# Shaping a minibinder for a chalcid wasp odorant binding protein

The target was putative odorant binding protein 13 from Chalcidoidea, or possibly one domain of it: MRLFAFANVLGIVLLIHNSATKTNVERFWDYVDVLKDCAKENGISIESYAYASKKNNTDGIYEKSKCVEACMFKSHKIMRPDGTIDMEKAIEHLLTGNPGEKRDLMKKNIESCEIPNGDNECEVAHTMVKCALGYD

The starting design was a 79-residue minibinder: MKLYDYFVDMLGFTEEEVEEIVLEYVKANSDNPDDEELIEELAEDVVELADKDPEGFLYLAMTGLPGSAQKVIKKYKNQ

Predicted complex (target, then binder):
């Protein structure tokens, strides 16, 4: 699977939002700090995560990267502790996130997303990322 | 794709925000963070390097490599 080329882009777009108390630059570095913790928790180096799109799926890199996405979504309250998606929170992040012409498209894509009723939160998170980007 | 195009067009930052991100990275990874002239020179070198591989800059920002930004920049220039 080679969809991780845009995983870093989407993590940033979905998870960085402007707030009254922090600038976008401050939120970028907060995102990086959470990402470091999530990668460590899921047994993948930052290098392997950042370059996953340029690597074959060795040592479970793709599966671990999906679990990093789930960890990130939980840290930002987009994913509940039980692994379900809080759609209102996800849309709130988009509406208060970085400006961009793709915001309305991503909102439409997320709202029409068929999130699987699976027990694997890592796959749920990855499906959410693909939906937001308009990938299959 | 150049670093600024990547962050502005794909990630939704302003050019001023990208400049601040690069400067903060360089300061955090420099042995001499208070030397403003050196920091600006290193930031220009980081942008030049990242213009060849903007995902490589995301890696650098994410790792916060221990040691000096000078060592990282020197390693990349010698490739």
């Amino acid at each position: 699977m080679r969809l991780f080329a845009f995983a870093n882009v989407l993590g940033i777009v979905l998870l960085i939002h402007n707030s009254a108390t922090k600038t976008n630059v401050e939120r970028f570095w907060d995102y990086v700090d959470v990402l470091k913790d999530c990668a460590k928790e899921n047994g993948i180096s930052i290098e392997s995560y950042a370059y996953a799109s340029k690597k074959n799926n060795t040592d479970g890199i793709y599966e671990k990267s999906k679990c990093v996405e789930a960890c990130m979504f939980k840290s930002h309250k987009i994913m509940r502790p039980d692994g379900t998606i809080d759609m209102e929170k996800a849309i709130e992040h988009l509406l208060t996130g970085n400006p961009g012409e793709k915001r309305d498209l991503m909102k439409k894509n997320i709202e029409s997303c068929e999130i699987p009723n699976g027990d694997n939160e890592c796959e749920v998170a990855h499906t959410m990322v693909k939906c937001a980007l308009g990938y299959d | 794709m150049k670093l600024y195009d990547y962050f502005v067009d794909m990630l939704g930052f302003t050019e001023e925000e990208v400049e601040e991100i690069v400067l903060e990275y360089v300061k955090a990874n420099s042995d001499n963070p208070d030397d403003e002239e050196l920091i600006e020179e290193l930031a220009e070198d980081v942008v030049e390097l990242a213009d060849k591989d903007p995902e490589g800059f995301l890696y650098l920002a994410m790792t916060g490599l221990p040691g000096s930004a000078q060592k990282v920049i020197k390693k990349y220039k010698n490739q």

The starting site combined a hydrophobic patch around target F28, W29 and V32 with polar residues such as target N24 and K54. Binder helix 1 lay against target F6, V9 and I12, helix 2 ran from target N24 to W29, and helix 4 reached from target F28 to I46, Y51 and K54.

Nothing was measured: all structures and effects on binding are a model's predictions. Each round mutated the reference, meaning the best design so far. Residues belong to the binder unless marked as the target's.

## Around the aromatic patch

Round 1 made F13D+E24K, and predicted binding went sharply downward. Loop residue F13 had rested against target I12, N24 and F28, while E24 on helix 2 hydrogen-bonded to target W29. The variant could not be placed reliably. Aspartate probably suited the hydrophobic surface poorly, and lysine cannot accept tryptophan's hydrogen bond.

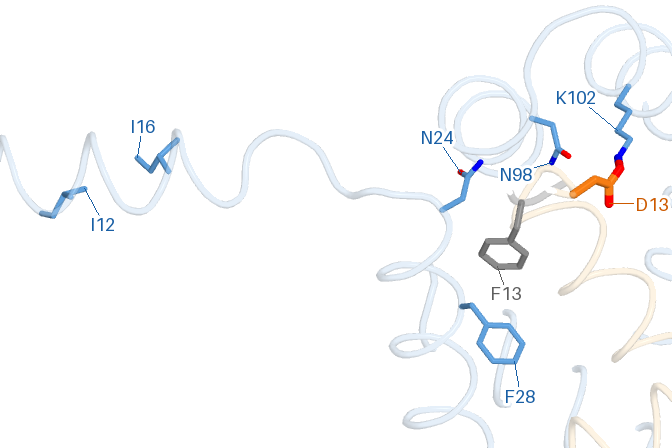
F13D near target I12, N24 and F28, with the old side chain gray, the new one orange and target residues blue. These views use one predicted model apiece and draw its polar contacts as dashes; some don't hold up in repeat predictions, and the text doesn't count them.

In round 2, predicted binding by I21W+E55L+T63M trailed the reference badly. I21 on helix 2 had nestled among target V25, F28 and W29. On helix 4, E55 had formed a salt bridge with target K54, and T63 had touched target I46. No dependable pose emerged, perhaps because tryptophan crowded the patch or leucine removed the charge pair.

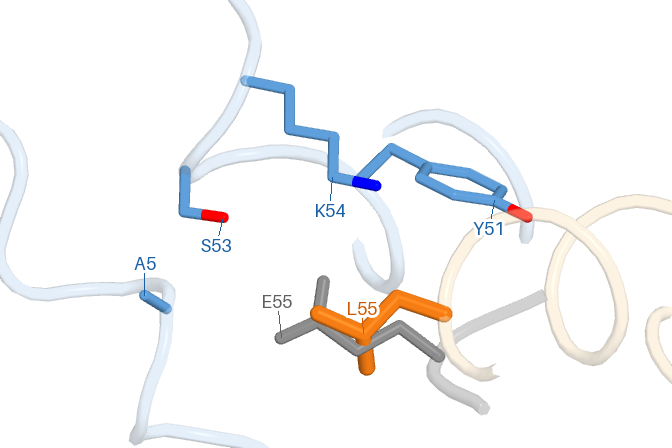
E55L, laid onto the earlier design's pose, near target Y51 and K54.

Round 3's mutant, E17D+L58S, had greatly diminished binding in the prediction. E17 on helix 2 had hydrogen-bonded to target N24, and L58 on helix 4 had leaned on target F28. The new arrangement was uncertain, but both mutations shortened a side chain, plausibly costing polar reach and hydrophobic cover.

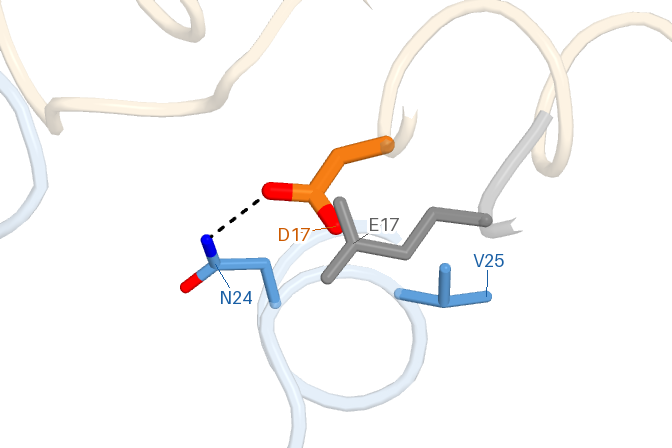
E17D beside target N24 and V25.

After I21V+Y59K+A61F in round 4, the binder was expected to bind far more loosely. On helix 4, Y59 had met target E47 and Y51, and A61 target W29. The mutations trimmed I21, replaced a ring with a charge and enlarged a small contact residue. Without a trustworthy pose, their effects could not be traced.

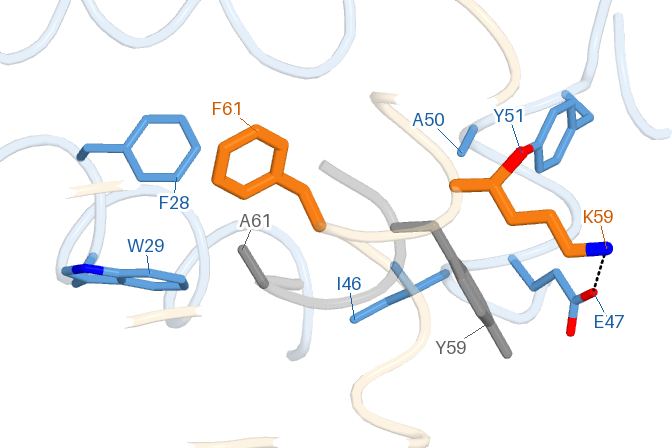
Y59K+A61F with target W29, E47 and Y51.

## Helix 1 and its partners across the interface

Round 5, L11F+E55K, was computed to be strongly unfavorable for binding. L11 on helix 1 had contacted target V9 and I12, and E55 had paired with target K54. Facing lysine with lysine may have caused repulsion, although the model settled on no clear complex and neither mutation was tested alone.

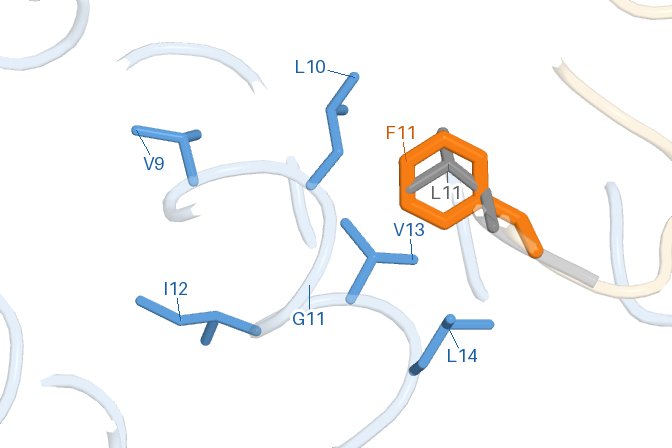
L11F among target V9, G11, I12 and L14.

Introducing L11V+E20V+I21L in round 6 brought a steep decline in predicted binding. E20 and I21 on helix 2 had both touched target V25, and the variant found no convincing placement. Valine favors helices less than leucine or glutamate does, and leucine branches differently from isoleucine, so helix stability or fit may have suffered.

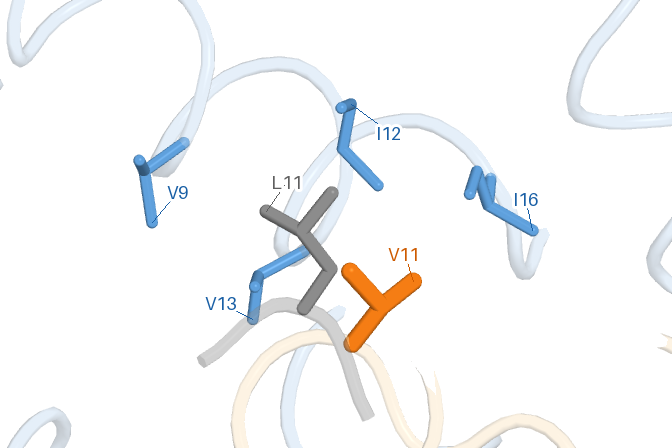
L11V near target V9 and I12.

Round 7 made M10E+L11F+A28K, and predicted binding moved upward. M10 had touched target F6, whereas E10 formed a salt bridge with target K102. F11 lay over target G11, where the absence of a side chain can leave room for a ring. On helix 2, K28 reached target W29, where alanine had lacked a steady partner.

The pose shifted, bringing M62 against target Y31 and L65 against target E47, while G56 lost its backbone hydrogen bond to target Y51. L11F had also appeared in round 5, so the accompanying mutations evidently mattered. This variant became the reference.

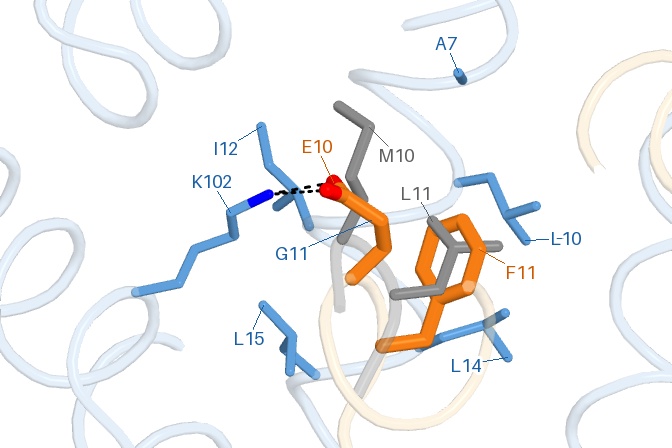
L11F+M10E with target G11, L14 and K102.

In round 8, modelled binding by F11Q+A61P+M62P fell short of the new reference. Q11 only grazed target I12 and K102, P61 had no steady partner, and P62 kept target F28 and Y31 but lost target V32. In the shifted pose, E55 gained a salt bridge to target R2, while K28, L58 and Y59 lost packing. Losing the ring and putting helix-breaking prolines into helix 4 were both plausible costs.

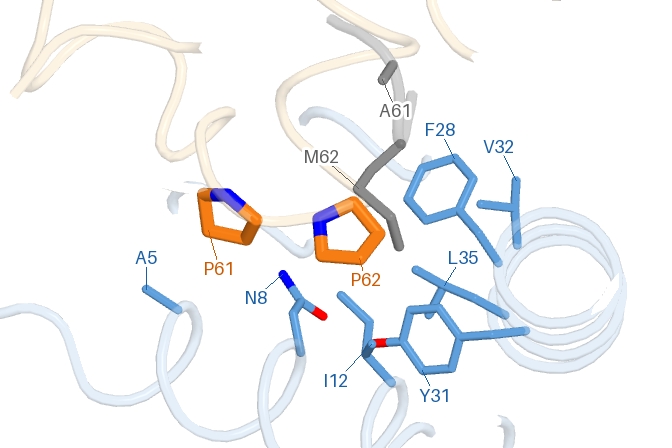
M62P+A61P near target F28, Y31 and V32.

## The contact faces of helices 2 and 4

Round 9's mutant, E17A+T63F, showed severely diminished predicted binding. Alanine could not keep E17's hydrogen bond to target N24, and phenylalanine may have been too large for T63's place against target I46. There was no reliable structure to check either idea against.

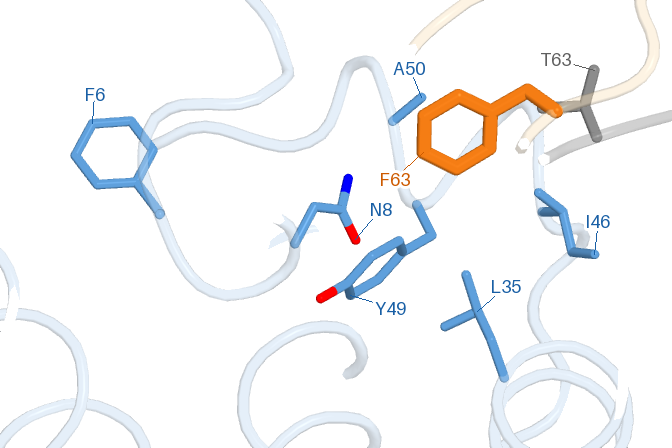
T63F near target L35, I46 and Y49.

After E10F+I21M in round 10, much looser binding was expected. Phenylalanine removed the charge that had paired with target K102, and flexible methionine replaced the branched I21 against target V25, F28 and W29. Either loss might explain why the binder's position became uncertain.

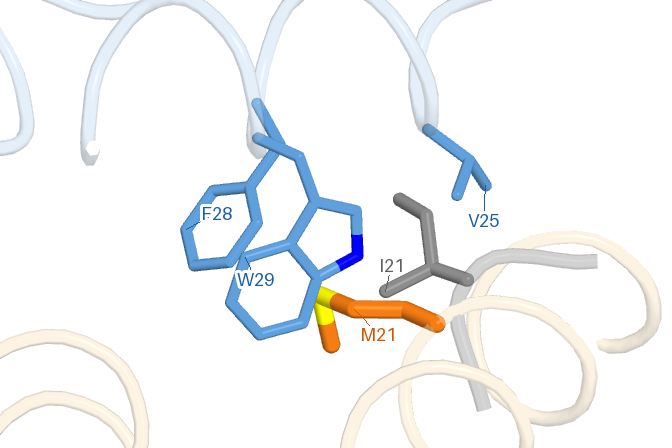
I21M beside target V25, F28 and W29.

Round 11, E10R+I21Y+E55V, was predicted to be highly unfavorable. Arginine put a positive charge where glutamate had met target K102, tyrosine added bulk at position 21, and valine replaced E55, which by then lay against target L3. No credible pose resulted, leaving repulsion and crowding as inferences.

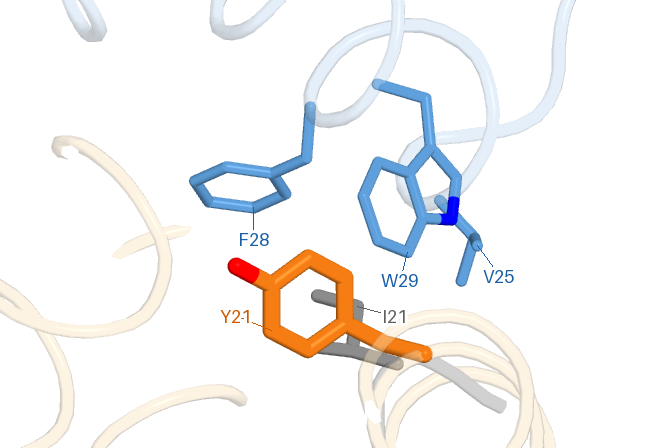
I21Y with target V25, F28 and W29.

Introducing F7V+Y25L in round 12 produced a large drop in computed binding. F7 on helix 1 had met target F28, and Y25 on helix 2 had met target W29. The model could not position the variant with confidence. Smaller aliphatic side chains may have filled these spaces poorly or loosened the binder's own fold.

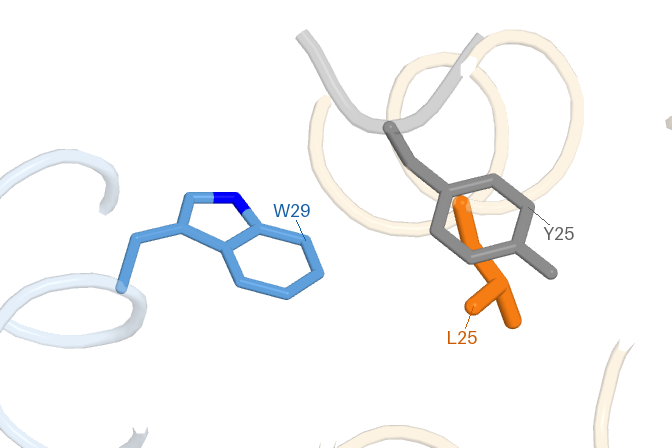
Y25L beside target W29.

Round 13 made L58E+Y59R, sending predicted binding steeply downward. L58 had covered target F28, and Y59 had rested among target L3, A50 and Y51. The complex was left unresolved, but burying charges against such largely nonpolar partners would probably be costly.

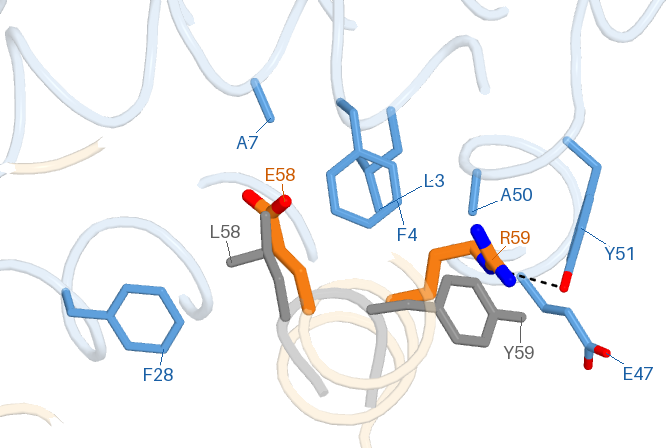
Y59R+L58E with target L3, F28, A50 and Y51.

## The loops and neighboring helices

In round 14, predicted binding by E24D+L65S surpassed that of the reference. E24 had by then only rested against target W29, and the shorter D24 kept that contact while adding a hydrogen bond. Loop residue S65 gave up leucine's contact with target E47.

As the pose shifted, L58 gained target F6 and A7, Y59 exchanged target Y51 for target E47, and I21 slipped off target W29. Aspartate may have placed its carboxylate better for the indole NH, though its share of the gain was not isolated. Both mutations were carried forward.

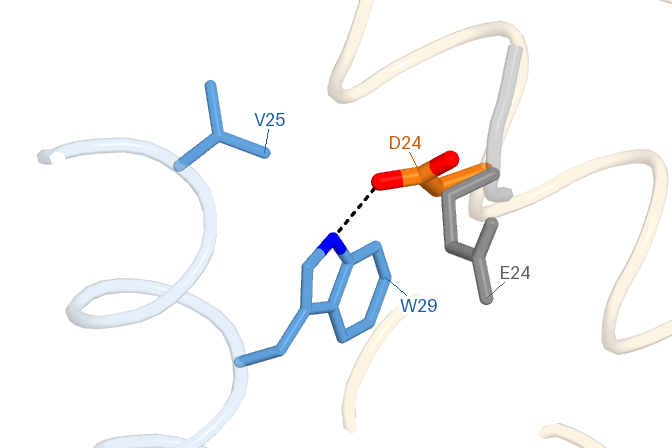
E24D beside target V25 and W29.

Round 15's mutant, G12Y+E17M, had much weaker modelled binding. The backbone of loop residue G12 had hydrogen-bonded to target N98, and E17 to target N24. No pose was secure. Tyrosine may have resisted a turn that glycine allowed, and methionine is a poor substitute for a hydrogen-bonding carboxylate.

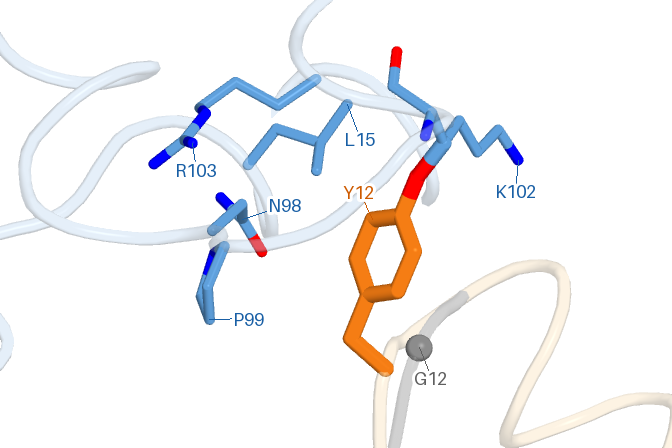
G12Y near target N98, P99 and K102.

After E20Q+Y59L+M62P in round 16, the binder was predicted to bind more loosely. Q20 still touched target V25, while L59 moved from target I46 and E47 to target F4, N8 and A50. P62 kept target V32 and I46 and gained a backbone hydrogen bond to target K36, but lost target F6, Y31 and L35. F13 also left target L14. As in round 8, proline seemed unable to match methionine's reach.

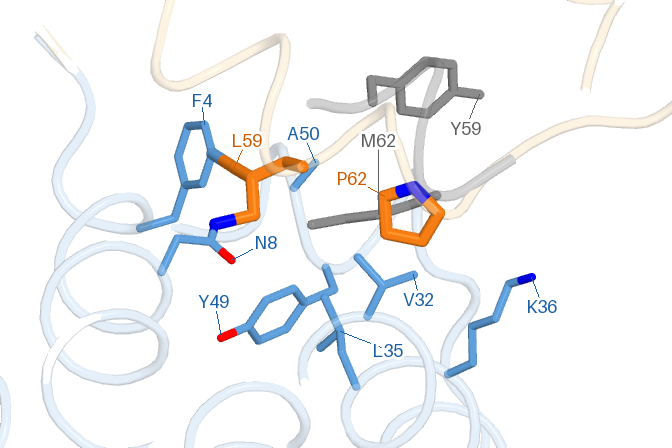
Y59L+M62P with target F4, V32, K36 and A50.

## From the charged rim to the hydrophobic center

Round 17, E10H+E17Y, was strongly unfavorable in the prediction. H10 lost the salt bridge to target K102 and merely brushed target L133. Y17 stayed against target N24 and V25, hydrogen-bonding to the former's backbone. The binder shifted: D24 gained target V25, but F11 left target L10 and G11, and F13 left target L14. A hydrogen bond at position 17 apparently could not offset these losses around helix 1.

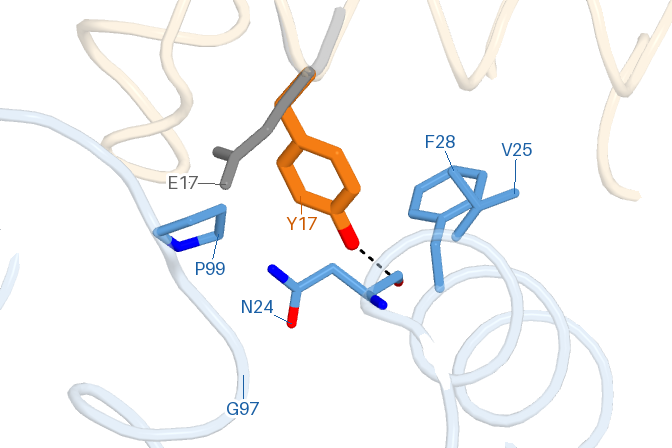
E17Y near target N24 and V25, with the old binder laid onto the new pose.

Introducing V8E+A61L in round 18 improved predicted binding. On helix 1, V8 had lacked a steady partner, while E8 lightly touched target P99 and R103, and F11 gained a backbone hydrogen bond to target R103. A61 had met target F28 and W29, whereas L61 settled on target F28.

Y59 gained target F4 and Y51, though F7 left target F28, and Y25 and K28 left target W29. An acid near arginine or fuller cover of the aromatic ring could have helped, but the mixed contacts did not settle the cause. This variant became the reference.

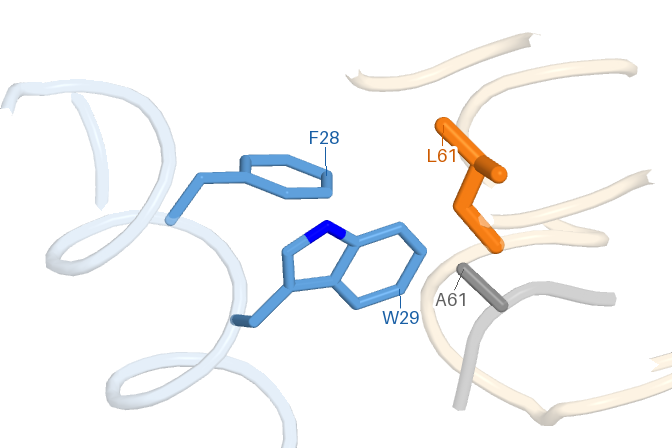
A61L beside target F28 and W29.

In round 19, computed binding by L58F+L61K lagged far behind the reference. F58 kept target F28 but lost target F6 and A7, and K61 made no lasting contact. The pose moved, restoring packing by F7 and Y25 and bringing L60 to target E47, while Y59 lost target F4 and Y51 and M62 lost target F6. The leucine pair probably fitted this nonpolar surface better than a rigid ring and a charge.

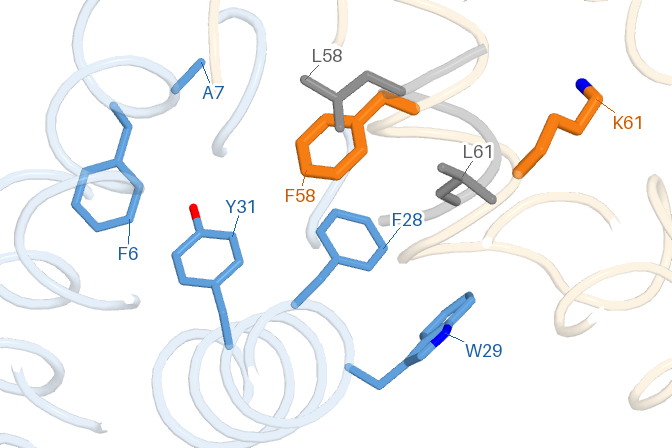
L58F+L61K with target F6, A7 and F28.

## What the target wants from a binder

The best design came from round 18 and carried V8E+M10E+L11F+E24D+A28K+A61L+L65S. It was predicted to bind far better than the start, with a confidently modelled interface.

Its sequence was: MKLYDYFEDEFGFTEEEVEEIVLDYVKKNSDNPDDEELIEELAEDVVELADKDPEGFLYLLMTGSPGSAQKVIKKYKNQ

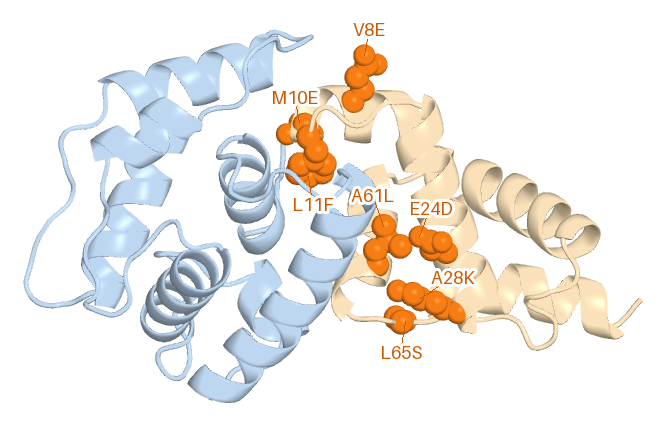
The final complex, with the target pale blue, the binder pale orange and side chains that differ from the start as orange spheres.

The predictions favored a hydrophobic center, with F13, I21, L58, L61 and M62 surrounding target F28, and the long M62 also reaching target F6, Y31, V32 and L35. Aromatic rings extended this surface: F11 lay on target A7, L10, G11 and L14, and Y59 on target F4, F6, A50 and Y51. The small T63 fitted against target I46 and E47.

Around that center, they favored acids of suitable length: E10 for the salt bridge to target K102, and E17 and D24 for hydrogen bonds to target N24 and W29, respectively.

They disfavored variants with charges at positions 13, 58, 59 or 61, prolines in helix 4, larger residues at 63, or any tested replacement of E10, E17 or I21. Because mutations always came in groups, each preference is an inference from combinations. Taken together, the predictions favored well-fitted nonpolar side chains in the middle and matched polar partners at the rim.